# Editing a nanobody against a (2Fe-2S)-binding protein

The target was a (2Fe-2S)-binding protein from Rhizorhabdus dicambivorans, or possibly one domain of it: MLAADRQSHPMPGEIVPEQKFVPTISFTDVPSGKYVRHVVEGHDLLISRLRDDIYVVENLCSHQRQPLARGRIVGGSIACPVHGGMFDLRTGCAVKFPASRPIRIYASRVVDGIVEVDVGGA

The starting binder was a nanobody (VHH): EVQLVESGGGLVQAGGSLRLSCVASGINLGRYASAWYRQPPGNERDWVATIVGGRTFYADSVKGRFTVSRDNAKNTLYLQMNSLEPEDTATYYCWDDRSRIWGQGTLVTVSS

The two are predicted to dock like this:
């Protein structure tokens, strides 16, 4: 029984999702305005840097499930290289036809210069 | 089965407030990104707000007026909407990133 691991004010019946931040790459390995593809624990990720903020999305266009890698970043969005649908890298939302459904985004943080990504539930 | 059920919509006068709720079952919202979208009458579905890993993001049109939050214990996503304008009239949908499903929507009508 691990009730002692709960937050200081747990609610009855509270479900606390297990976060699992895993290290990936150095922050400095992601040039500003660019992204790096990284695979960790079966998750195919694009780790992007917009100014000094890290944003992590799955490497999968929601239109016909094609890889987003090799897509160009335009104005904070990534263009799918197959049919040109675009997705906002901060939110995963579709911003240009034929994209219409959001793509998965991942929580991320930078700890001691290393990008960590929450892959919990994988 | 995974379900998202929105509630809290209704008719409100301009300048008023509403709080929308989206209760999830069959999945834990707190593990993944959750978002609110809205579809104005006769228009496409537009992004409103996203919460992921404690970070929140807002469309420019709602920034400062709307607040997204999530209560993981209740498996519920909230949208607090203040200073409502007629342009906020839309059906509001909850989106869950893991299951990639929409809720059924809740209608918000803002009258002048």
């Amino acid at each position: 029984m691990l009730a002692a691991d709960r937050q200081s004010h747990p609610m009855p019946g509270e479900i606390v999702p297990e976060q699992k931040f895993v290290p990936t790459i150095s922050f400095t390995d992601v040039p500003s305005g660019k992204y790096v593809r990284h695979v960790v624990e079966g998750h195919d990720l694009l780790i992007s840097r917009l100014r000094d903020d890290i944003y992590v999305v799955e490497n999968l266009c929601s239109h016909q499930r094609q890889p987003l890698a090799r897509g160009r970043i335009v104005g904070g969005s990534i263009a799918c290289p197959v049919h040109g649908g675009m997705f906002d890298l901060r939110t995963g939302c579709a911003v240009k036809f034929p994209a219409s459904r959001p793509i998965r985004i991942y929580a991320s943080r930078v700890v001691d210069g290393i990008v960590e990504v929450d892959v919990g539930g994988a | 089965e995974v379900q998202l059920v929105e509630s809290g919509g209704g008719l409100v006068q301009a300048g008023g407030s509403l709080r929308l709720s989206c209760v999830a079952s069959g999945i834990n919202l707190g593990r993944y990104a959750s978002a609110w979208y809205r579809q104005p009458p006769g228009n496409e579905r537009d992004w409103v707000a996203t919460i992921v890993g404690g970070r929140t993001f807002y469309a420019d049109s709602v920034k400062g007026r709307f607040t997204v939050s999530r209560d993981n214990a209740k498996n519920t996503l909230y949208l607090q909407m203040n200073s409502l304008e007629p342009e906020d009239t839309a059906t509001y949908y909850c989106w869950d990133d893991r299951s990639r499903i929409w809720g059924q929507g809740t209608l918000v009508t803002v009258s002048s």

The site considered here was made mostly of target loops: Pro17 to Gln19, Arg90, Thr91 and Cys93, the stretch from Arg101 to Ala107, and the tail from Gly120 to Ala122. Strands contributed Asp53 to Tyr55, Ser108 and Asp118. Residues are numbered sequentially along each chain, without an antibody numbering scheme.

All structures and effects on binding were computed, and none was tested by experiment. Each mutant was made from the current lead, the best design up to that point, and compared with it. Initially that was the starting nanobody, which could not be placed on the target with confidence.

1. R100N replaced an arginine in the binder's CDR3 with a short, neutral amide. Without a reliable starting pose, Arg100 had no assignable partners. The edit was predicted to be deleterious and was dropped. The mutant's placement was also uncertain, so no contact could explain the result.

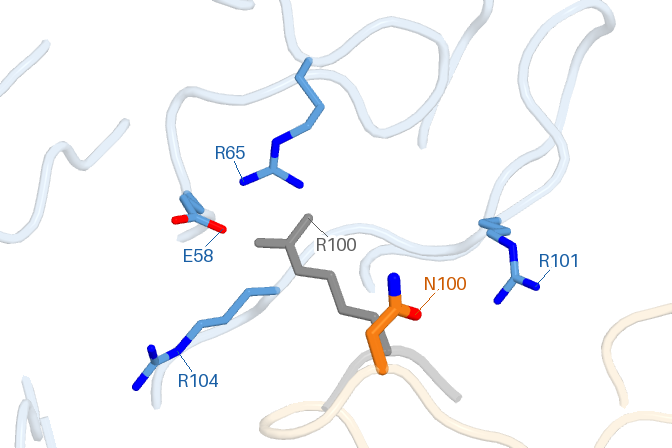
R100N is shown with target Glu58, Arg65, Arg101 and Arg104, with the old side chain in gray, the new one in orange and target residues in blue. Each close-up shows one of several predicted models, with close polar atoms joined by dashes; the discussion ignores those that don't recur across predictions.

2. R100E reversed the charge of the same binder arginine, whose contacts were still undefined. This mutant was inferior by the score. It found no dependable pose either, and showed only that a negative charge here was not enough to settle the starting nanobody on the target.

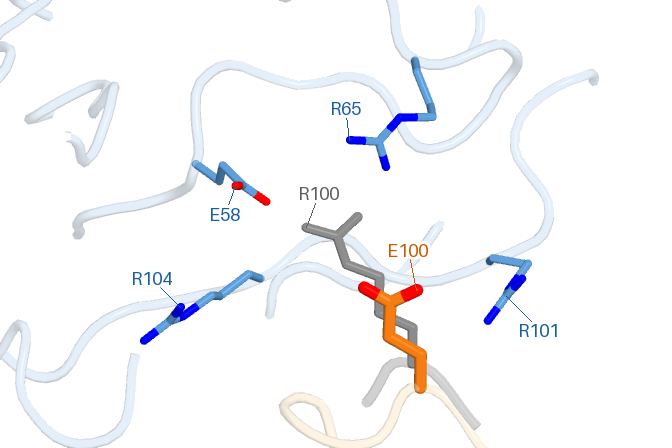
R100E is shown among target Glu58, Arg65, Arg101 and Arg104.

3. W95E exchanged the binder's Trp95, a large CDR3 aromatic with no established partner, for a carboxylate. The prediction was deleterious, and the tryptophan stayed. With neither version docked convincingly, the cost could not be traced to the interface.

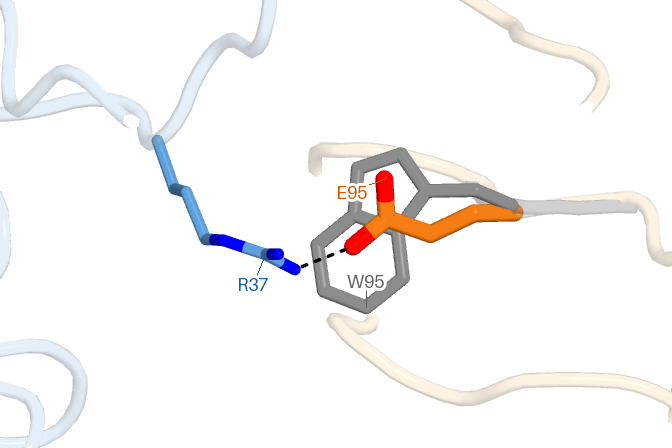
W95E appears with target Arg37, the old binder laid onto the new pose.

4. D97W put a bulky indole in place of the binder's Asp97, another CDR3 residue whose contacts could not be read. By the score it was inferior to the starting design, which remained the current lead. The pose was still unresolved and offered no structural explanation.

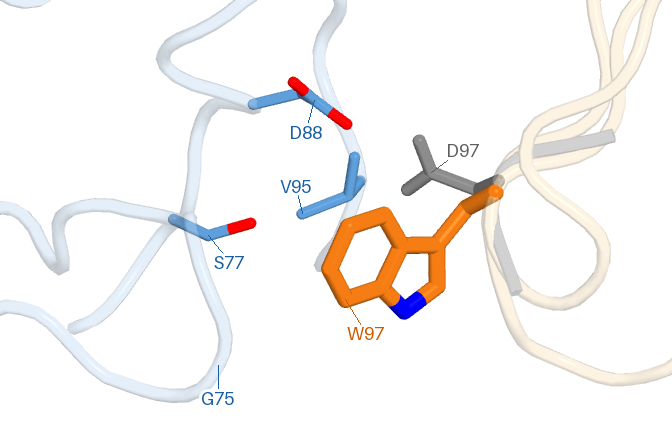
D97W appears with target Gly75, Ser77, Asp88 and Val95, the old binder superimposed on the new pose.

5. D97N turned that same unplaced aspartate into its amide, keeping the shape and removing the charge. The edit was predicted to be beneficial, and the mutant became the current lead. A credible pose emerged, in which binder Asn97 hydrogen-bonded to the backbone of target Ile103 and Ile105 and rested against Arg104. An amide can both donate and accept hydrogen bonds, whereas a carboxylate only accepts. That probably suited this exposed main chain in a way that neither aspartate nor the much larger tryptophan could.

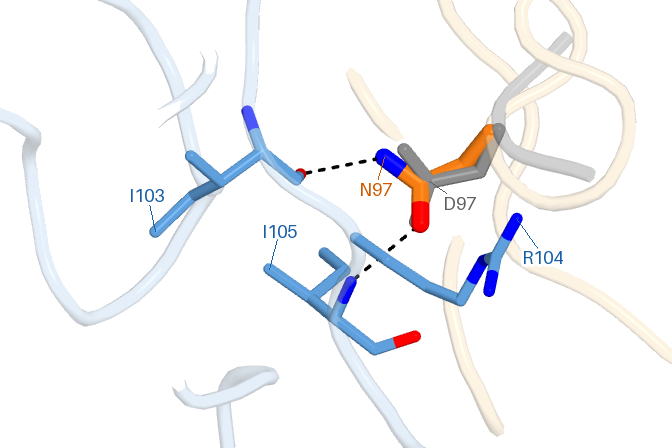
D97N is shown beside target Ile103, Arg104 and Ile105.

6. R98I, made with Asn97 now in place, altered the next CDR3 residue. Binder Arg98 had lain against target Arg104 and made a backbone hydrogen bond to it, bringing like charges close together. The edit was predicted to be neutral and was not kept. Ile98 still packed against Arg104 but lacked the hydrogen bond, and binder Arg100 no longer approached that arginine closely. Relief from repulsion may have roughly paid for the lost bond.

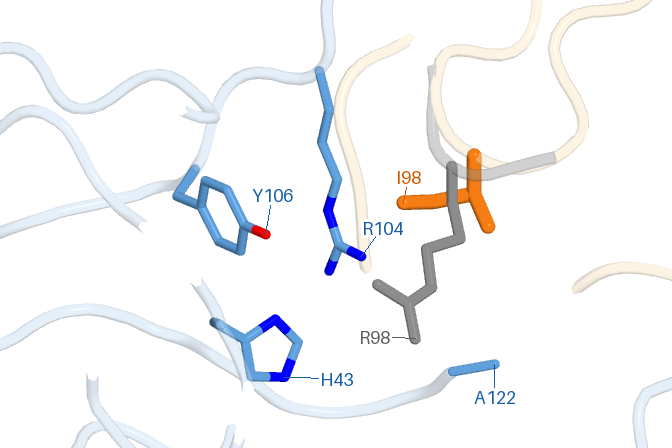
R98I is drawn with target His43, Arg104, Tyr106 and Ala122.

7. R55Y changed CDR2, where binder Arg55 had hydrogen-bonded to the backbone of target Ile54 and leaned on Tyr55. The mutant was inferior by the score. The new tyrosine found no consistent partner and the pose shifted, taking binder Val52 off target Ala107 and binder Arg100 away from target Arg104. A rigid ring apparently could not reproduce the reach and hydrogen bonding of the arginine.

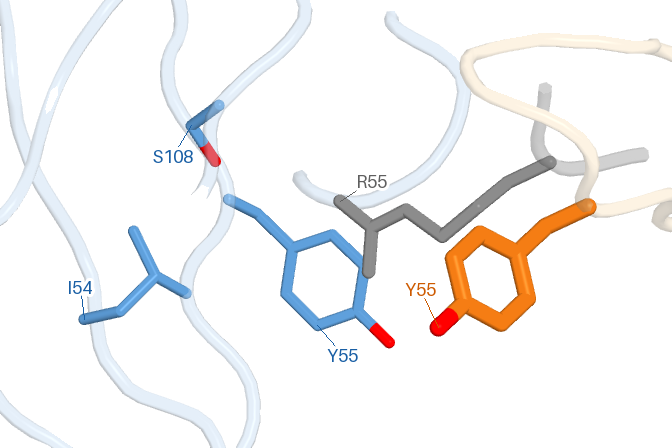
The binder edit R55Y is shown with target Ile54, Tyr55 and Ser108.

8. R98Q substituted a neutral, polar side chain for binder Arg98, which had both packed against target Arg104 and made a backbone hydrogen bond to it. This was predicted to be deleterious. Gln98 kept that bond and added one to the backbone of target Gly121, but the packing disappeared. Since isoleucine had kept the packing and been tolerated, that contact may have mattered more than removing the charge.

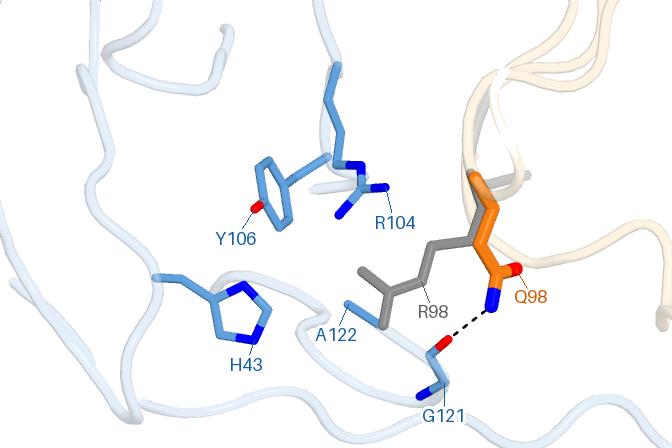
R98Q appears with target His43, Arg104, Tyr106, Gly121 and Ala122.

9. R100Q returned to binder Arg100, which in the current lead formed a salt bridge with target Glu58 while sitting near the positively charged Arg104. Superior by the score, this mutant became the current lead, carrying D97N+R100Q. Gln100 made a backbone hydrogen bond to target Arg101 and settled against Arg104, although the salt bridge was gone and binder Tyr37 left target Pro102. A neutral residue probably fitted this arginine-rich loop more comfortably. Asparagine and glutamate had also removed the positive charge, but before Asn97 was present, so the benefit may have depended on that background or on glutamine itself.

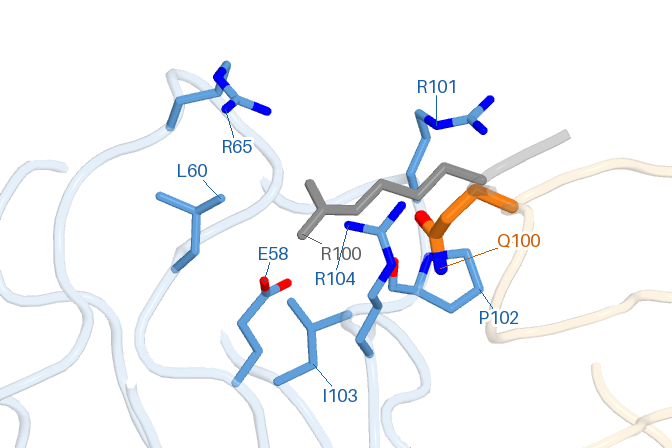
R100Q is shown with target Glu58, Leu60, Arg65 and Arg101 through Arg104.

10. N28T edited CDR1, where binder Asn28 had only grazed target Ile15, Val16 and Pro17. The prediction was neutral, leaving the current lead unchanged. Thr28 packed against Pro17, but a small contact at the rim of the interface seemed to count for little.

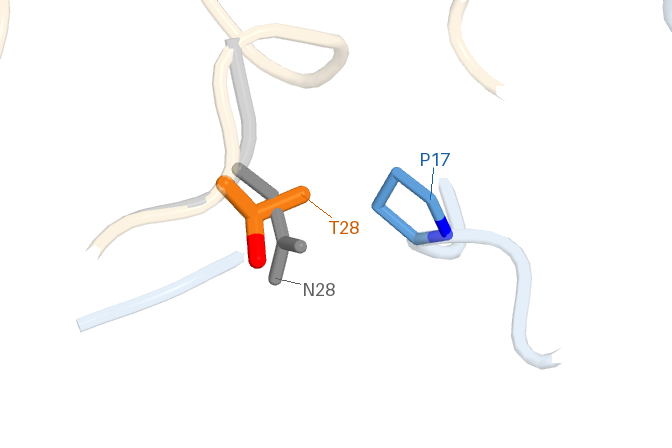
N28T is drawn with target Pro17, the old binder laid onto the new pose.

11. F57S removed the ring of binder Phe57, a CDR2 residue nestled against target Tyr55, Arg90 and Thr91. The edit was predicted to be strongly deleterious. Ser57 hydrogen-bonded to Arg90, and binder Tyr37 regained target Pro102. Those contacts were apparently poor compensation for a broad aromatic face that had spanned neighbouring parts of the target.

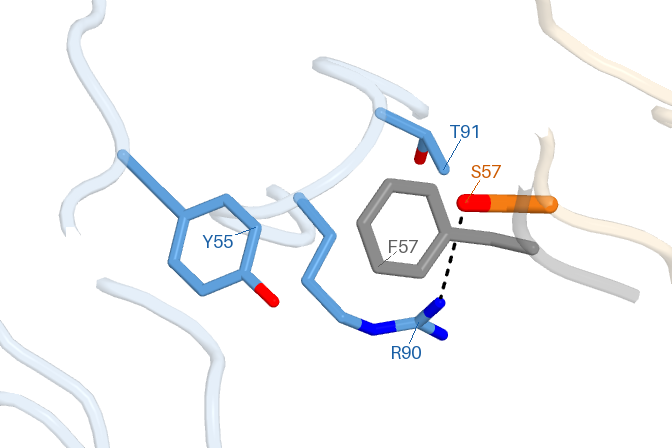
F57S is shown against target Tyr55, Arg90 and Thr91.

12. N97G deleted the binder side chain that had bonded to the backbone of target Ile103 and Ile105 and rested on Arg104. By the score, the mutant was far inferior. The nanobody adopted a different pose, with Gly97 merely brushing target Ala94 and Val95. Together with the aspartate and tryptophan results, this suggested that the amide fixed CDR3 in register on the target loop. Glycine's flexibility may have added to the cost.

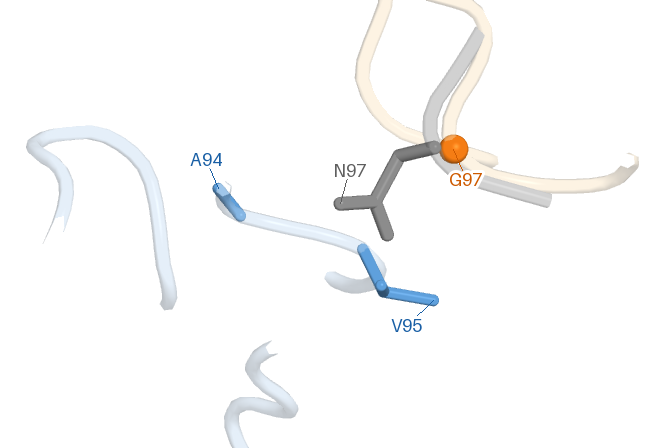
N97G appears with target Ala94 and Val95, the old binder overlaid on the new pose.

13. T50L placed a larger, wholly nonpolar side chain at binder Thr50, which had contacted target Thr91 from CDR2. Its predicted effect was severely deleterious. Leu50 touched both Thr91 and target Ile105, and binder Arg98 gained a hydrogen bond to the backbone of target Gly120. These added contacts did not explain the outcome, though crowding or loss of the threonine hydroxyl might have contributed.

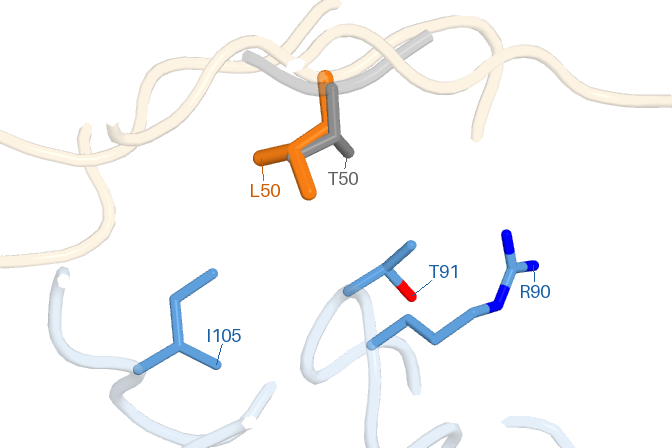
T50L is drawn beside target Arg90, Thr91 and Ile105.

14. R98K kept the positive charge of binder Arg98. In the current lead, that arginine lay close to target Arg104, made a backbone hydrogen bond to it, and also bonded to the backbone of target Ala122. The lysine mutant was inferior by the score. It retained only the backbone bond to Arg104, so the guanidinium group may have been better at reaching the target's tail. Neither lysine nor glutamine offered the packing seen with isoleucine, and charge alone did not account for the series.

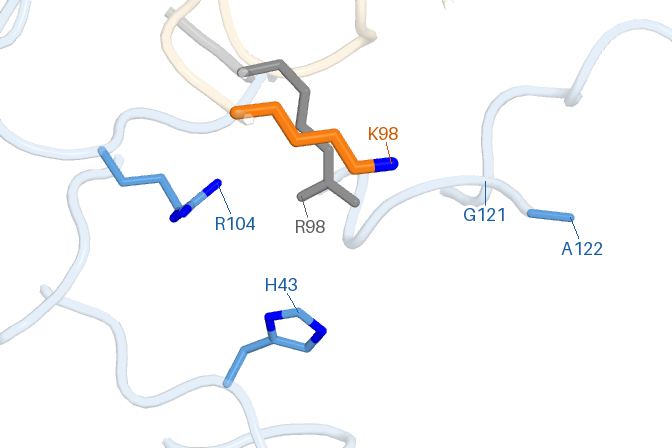
R98K is shown with target His43, Arg104, Gly121 and Ala122.

15. R31T shortened binder Arg31 in CDR1, which had stretched across target Pro17, Glu18 and Gly120 and hydrogen-bonded to the Glu18 backbone. The edit was predicted to be beneficial and joined D97N+R100Q in the current lead. Thr31 instead packed against target Gln19 and hydrogen-bonded to Asp118. A short hydroxyl-bearing side chain can pair with a carboxylate while giving up little freedom of motion, which may have been better than ordering a long arginine.

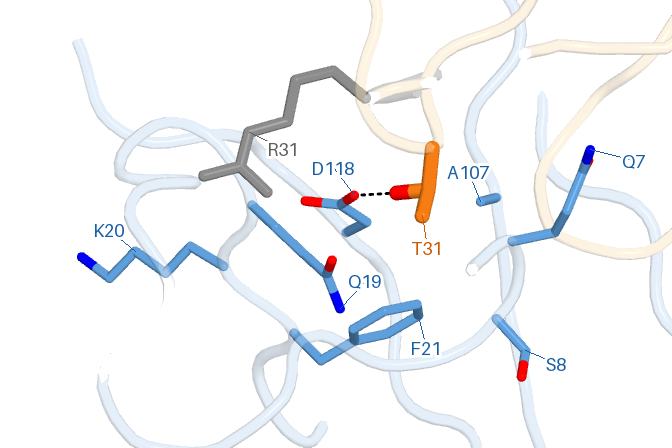
R31T appears with nearby target residues, including Gln19, Lys20, Phe21, Ala107 and Asp118.

16. G53F added an aromatic ring at binder Gly53 in CDR2, previously in only glancing contact with target Ala107. This mutant was far inferior by the score. Phe53 packed onto Ala107, but the adjacent binder Val52 lost its contact with target Ile105. The ring may have propped the loop away from the surface, or the turn may have needed backbone angles that glycine adopts most easily.

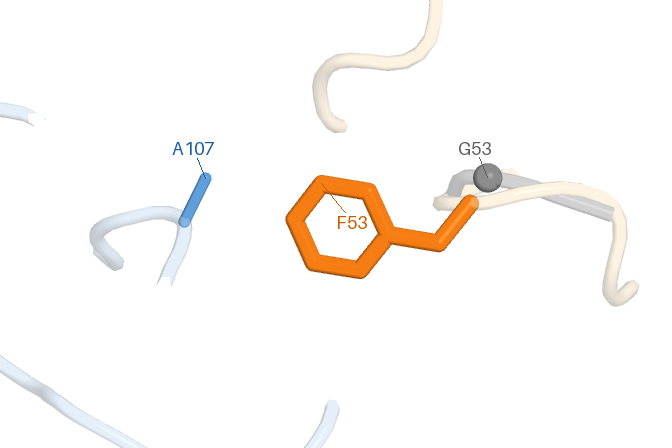
G53F is shown with target Ala107, the old binder laid onto the new pose.

17. W95E was tried again, this time in a docked design where binder Trp95 lay against target Pro102. It was predicted to be strongly deleterious. Glu95 scarcely reached the proline, and binder Gln100 lost its packing on target Arg104, although binder Tyr32 gained a hydrogen bond to the backbone of target Gly120. Proline rings pack well on aromatic faces, and a carboxylate was probably a poor substitute.

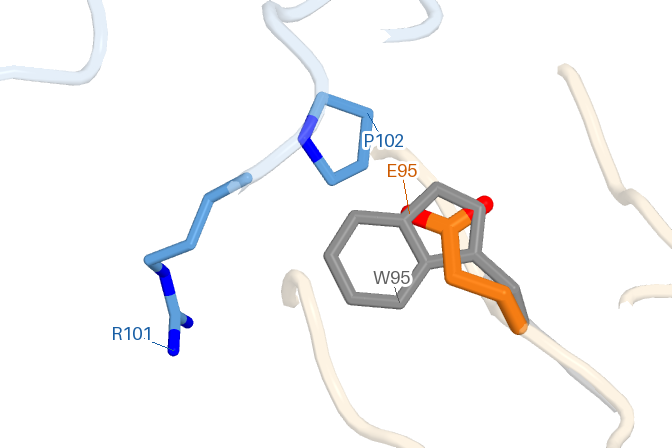
W95E is drawn beside target Arg101 and Pro102.

18. R55H introduced an imidazole at binder Arg55, which still bonded to the backbone of target Ile54 and lay against target Tyr55. The result was much inferior by the score. His55 made no lasting contact with the target, and binder Arg98 lost its backbone hydrogen bond to target Arg104. As with tyrosine, a ring seemed unable to stand in for a long, flexible hydrogen-bond donor.

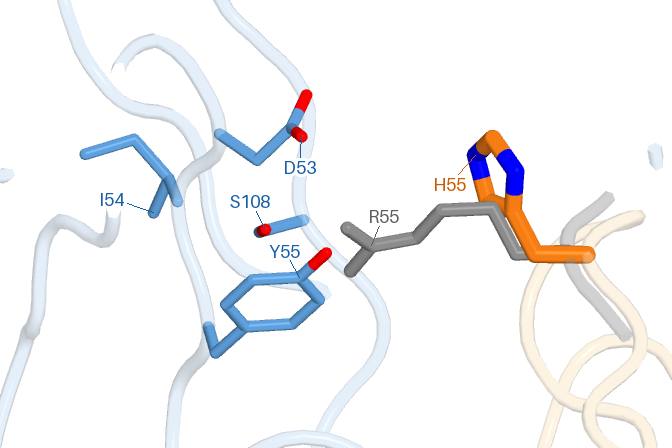
R55H appears with target Asp53, Ile54, Tyr55 and Ser108.

19. W95V swapped binder Trp95, the partner of target Pro102, for a small, branched hydrophobic residue. The prediction was severely deleterious, and the current lead stood. The mutant could no longer be docked reliably. Taken with the glutamate result, this suggested that the position needed the size or flat face of tryptophan, beyond simply being nonpolar.

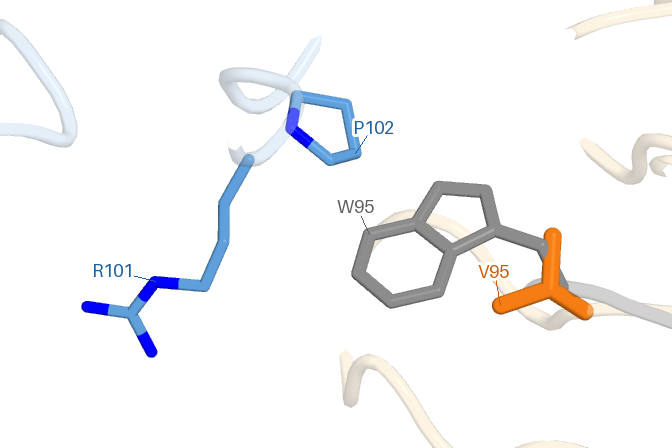
W95V is shown with target Arg101 and Pro102.

The best design overall carried R31T+D97N+R100Q. It was far superior to the start by the score, and its interface was predicted with confidence.

Its sequence was: EVQLVESGGGLVQAGGSLRLSCVASGINLGTYASAWYRQPPGNERDWVATIVGGRTFYADSVKGRFTVSRDNAKNTLYLQMNSLEPEDTATYYCWDNRSQIWGQGTLVTVSS

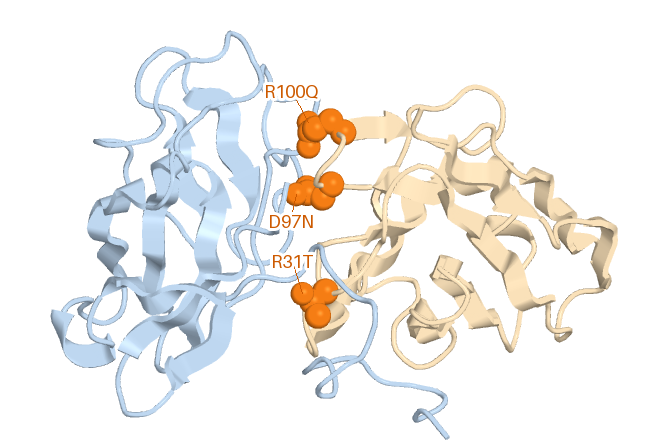
The whole final complex is shown with the target in pale blue, the binder in pale orange and the side chains changed by R31T+D97N+R100Q as orange spheres.

The predictions favored a binder whose CDR3 followed the target loop from Arg101 to Ile105. Central to this was a small amide at binder position 97, able to bond to the target backbone. Alongside it, the models preferred tryptophan at 95 against target Pro102 and neutral glutamine at 100 against target Arg104. Binder position 98 did about equally well with arginine or isoleucine, and less well with glutamine or lysine.

In CDR2, the predictions favored a long arginine at 55 reaching the backbone of target Ile54, and an aromatic ring at 57 covering target Tyr55, Arg90 and Thr91. They also preferred the small Thr50 and Gly53 on either side of binder Val52, which sat on target Ile105 and Ala107. In CDR1, a threonine at 31 bonding to target Asp118 was preferred to arginine. Binder Tyr32, Ala33 and framework Trp47 completed the modelled interface but, like Val52, were never varied.

The changes to avoid, as predicted, were stripping the aromatic rings from binder positions 57 and 95, losing the amide at 97, putting tyrosine or histidine at 55, and adding bulk at 50 or 53. Gaining a contact was not enough, since several inferior mutants did so. Each edit that improved predicted binding replaced a charged residue with a neutral polar one that made a hydrogen bond to the target.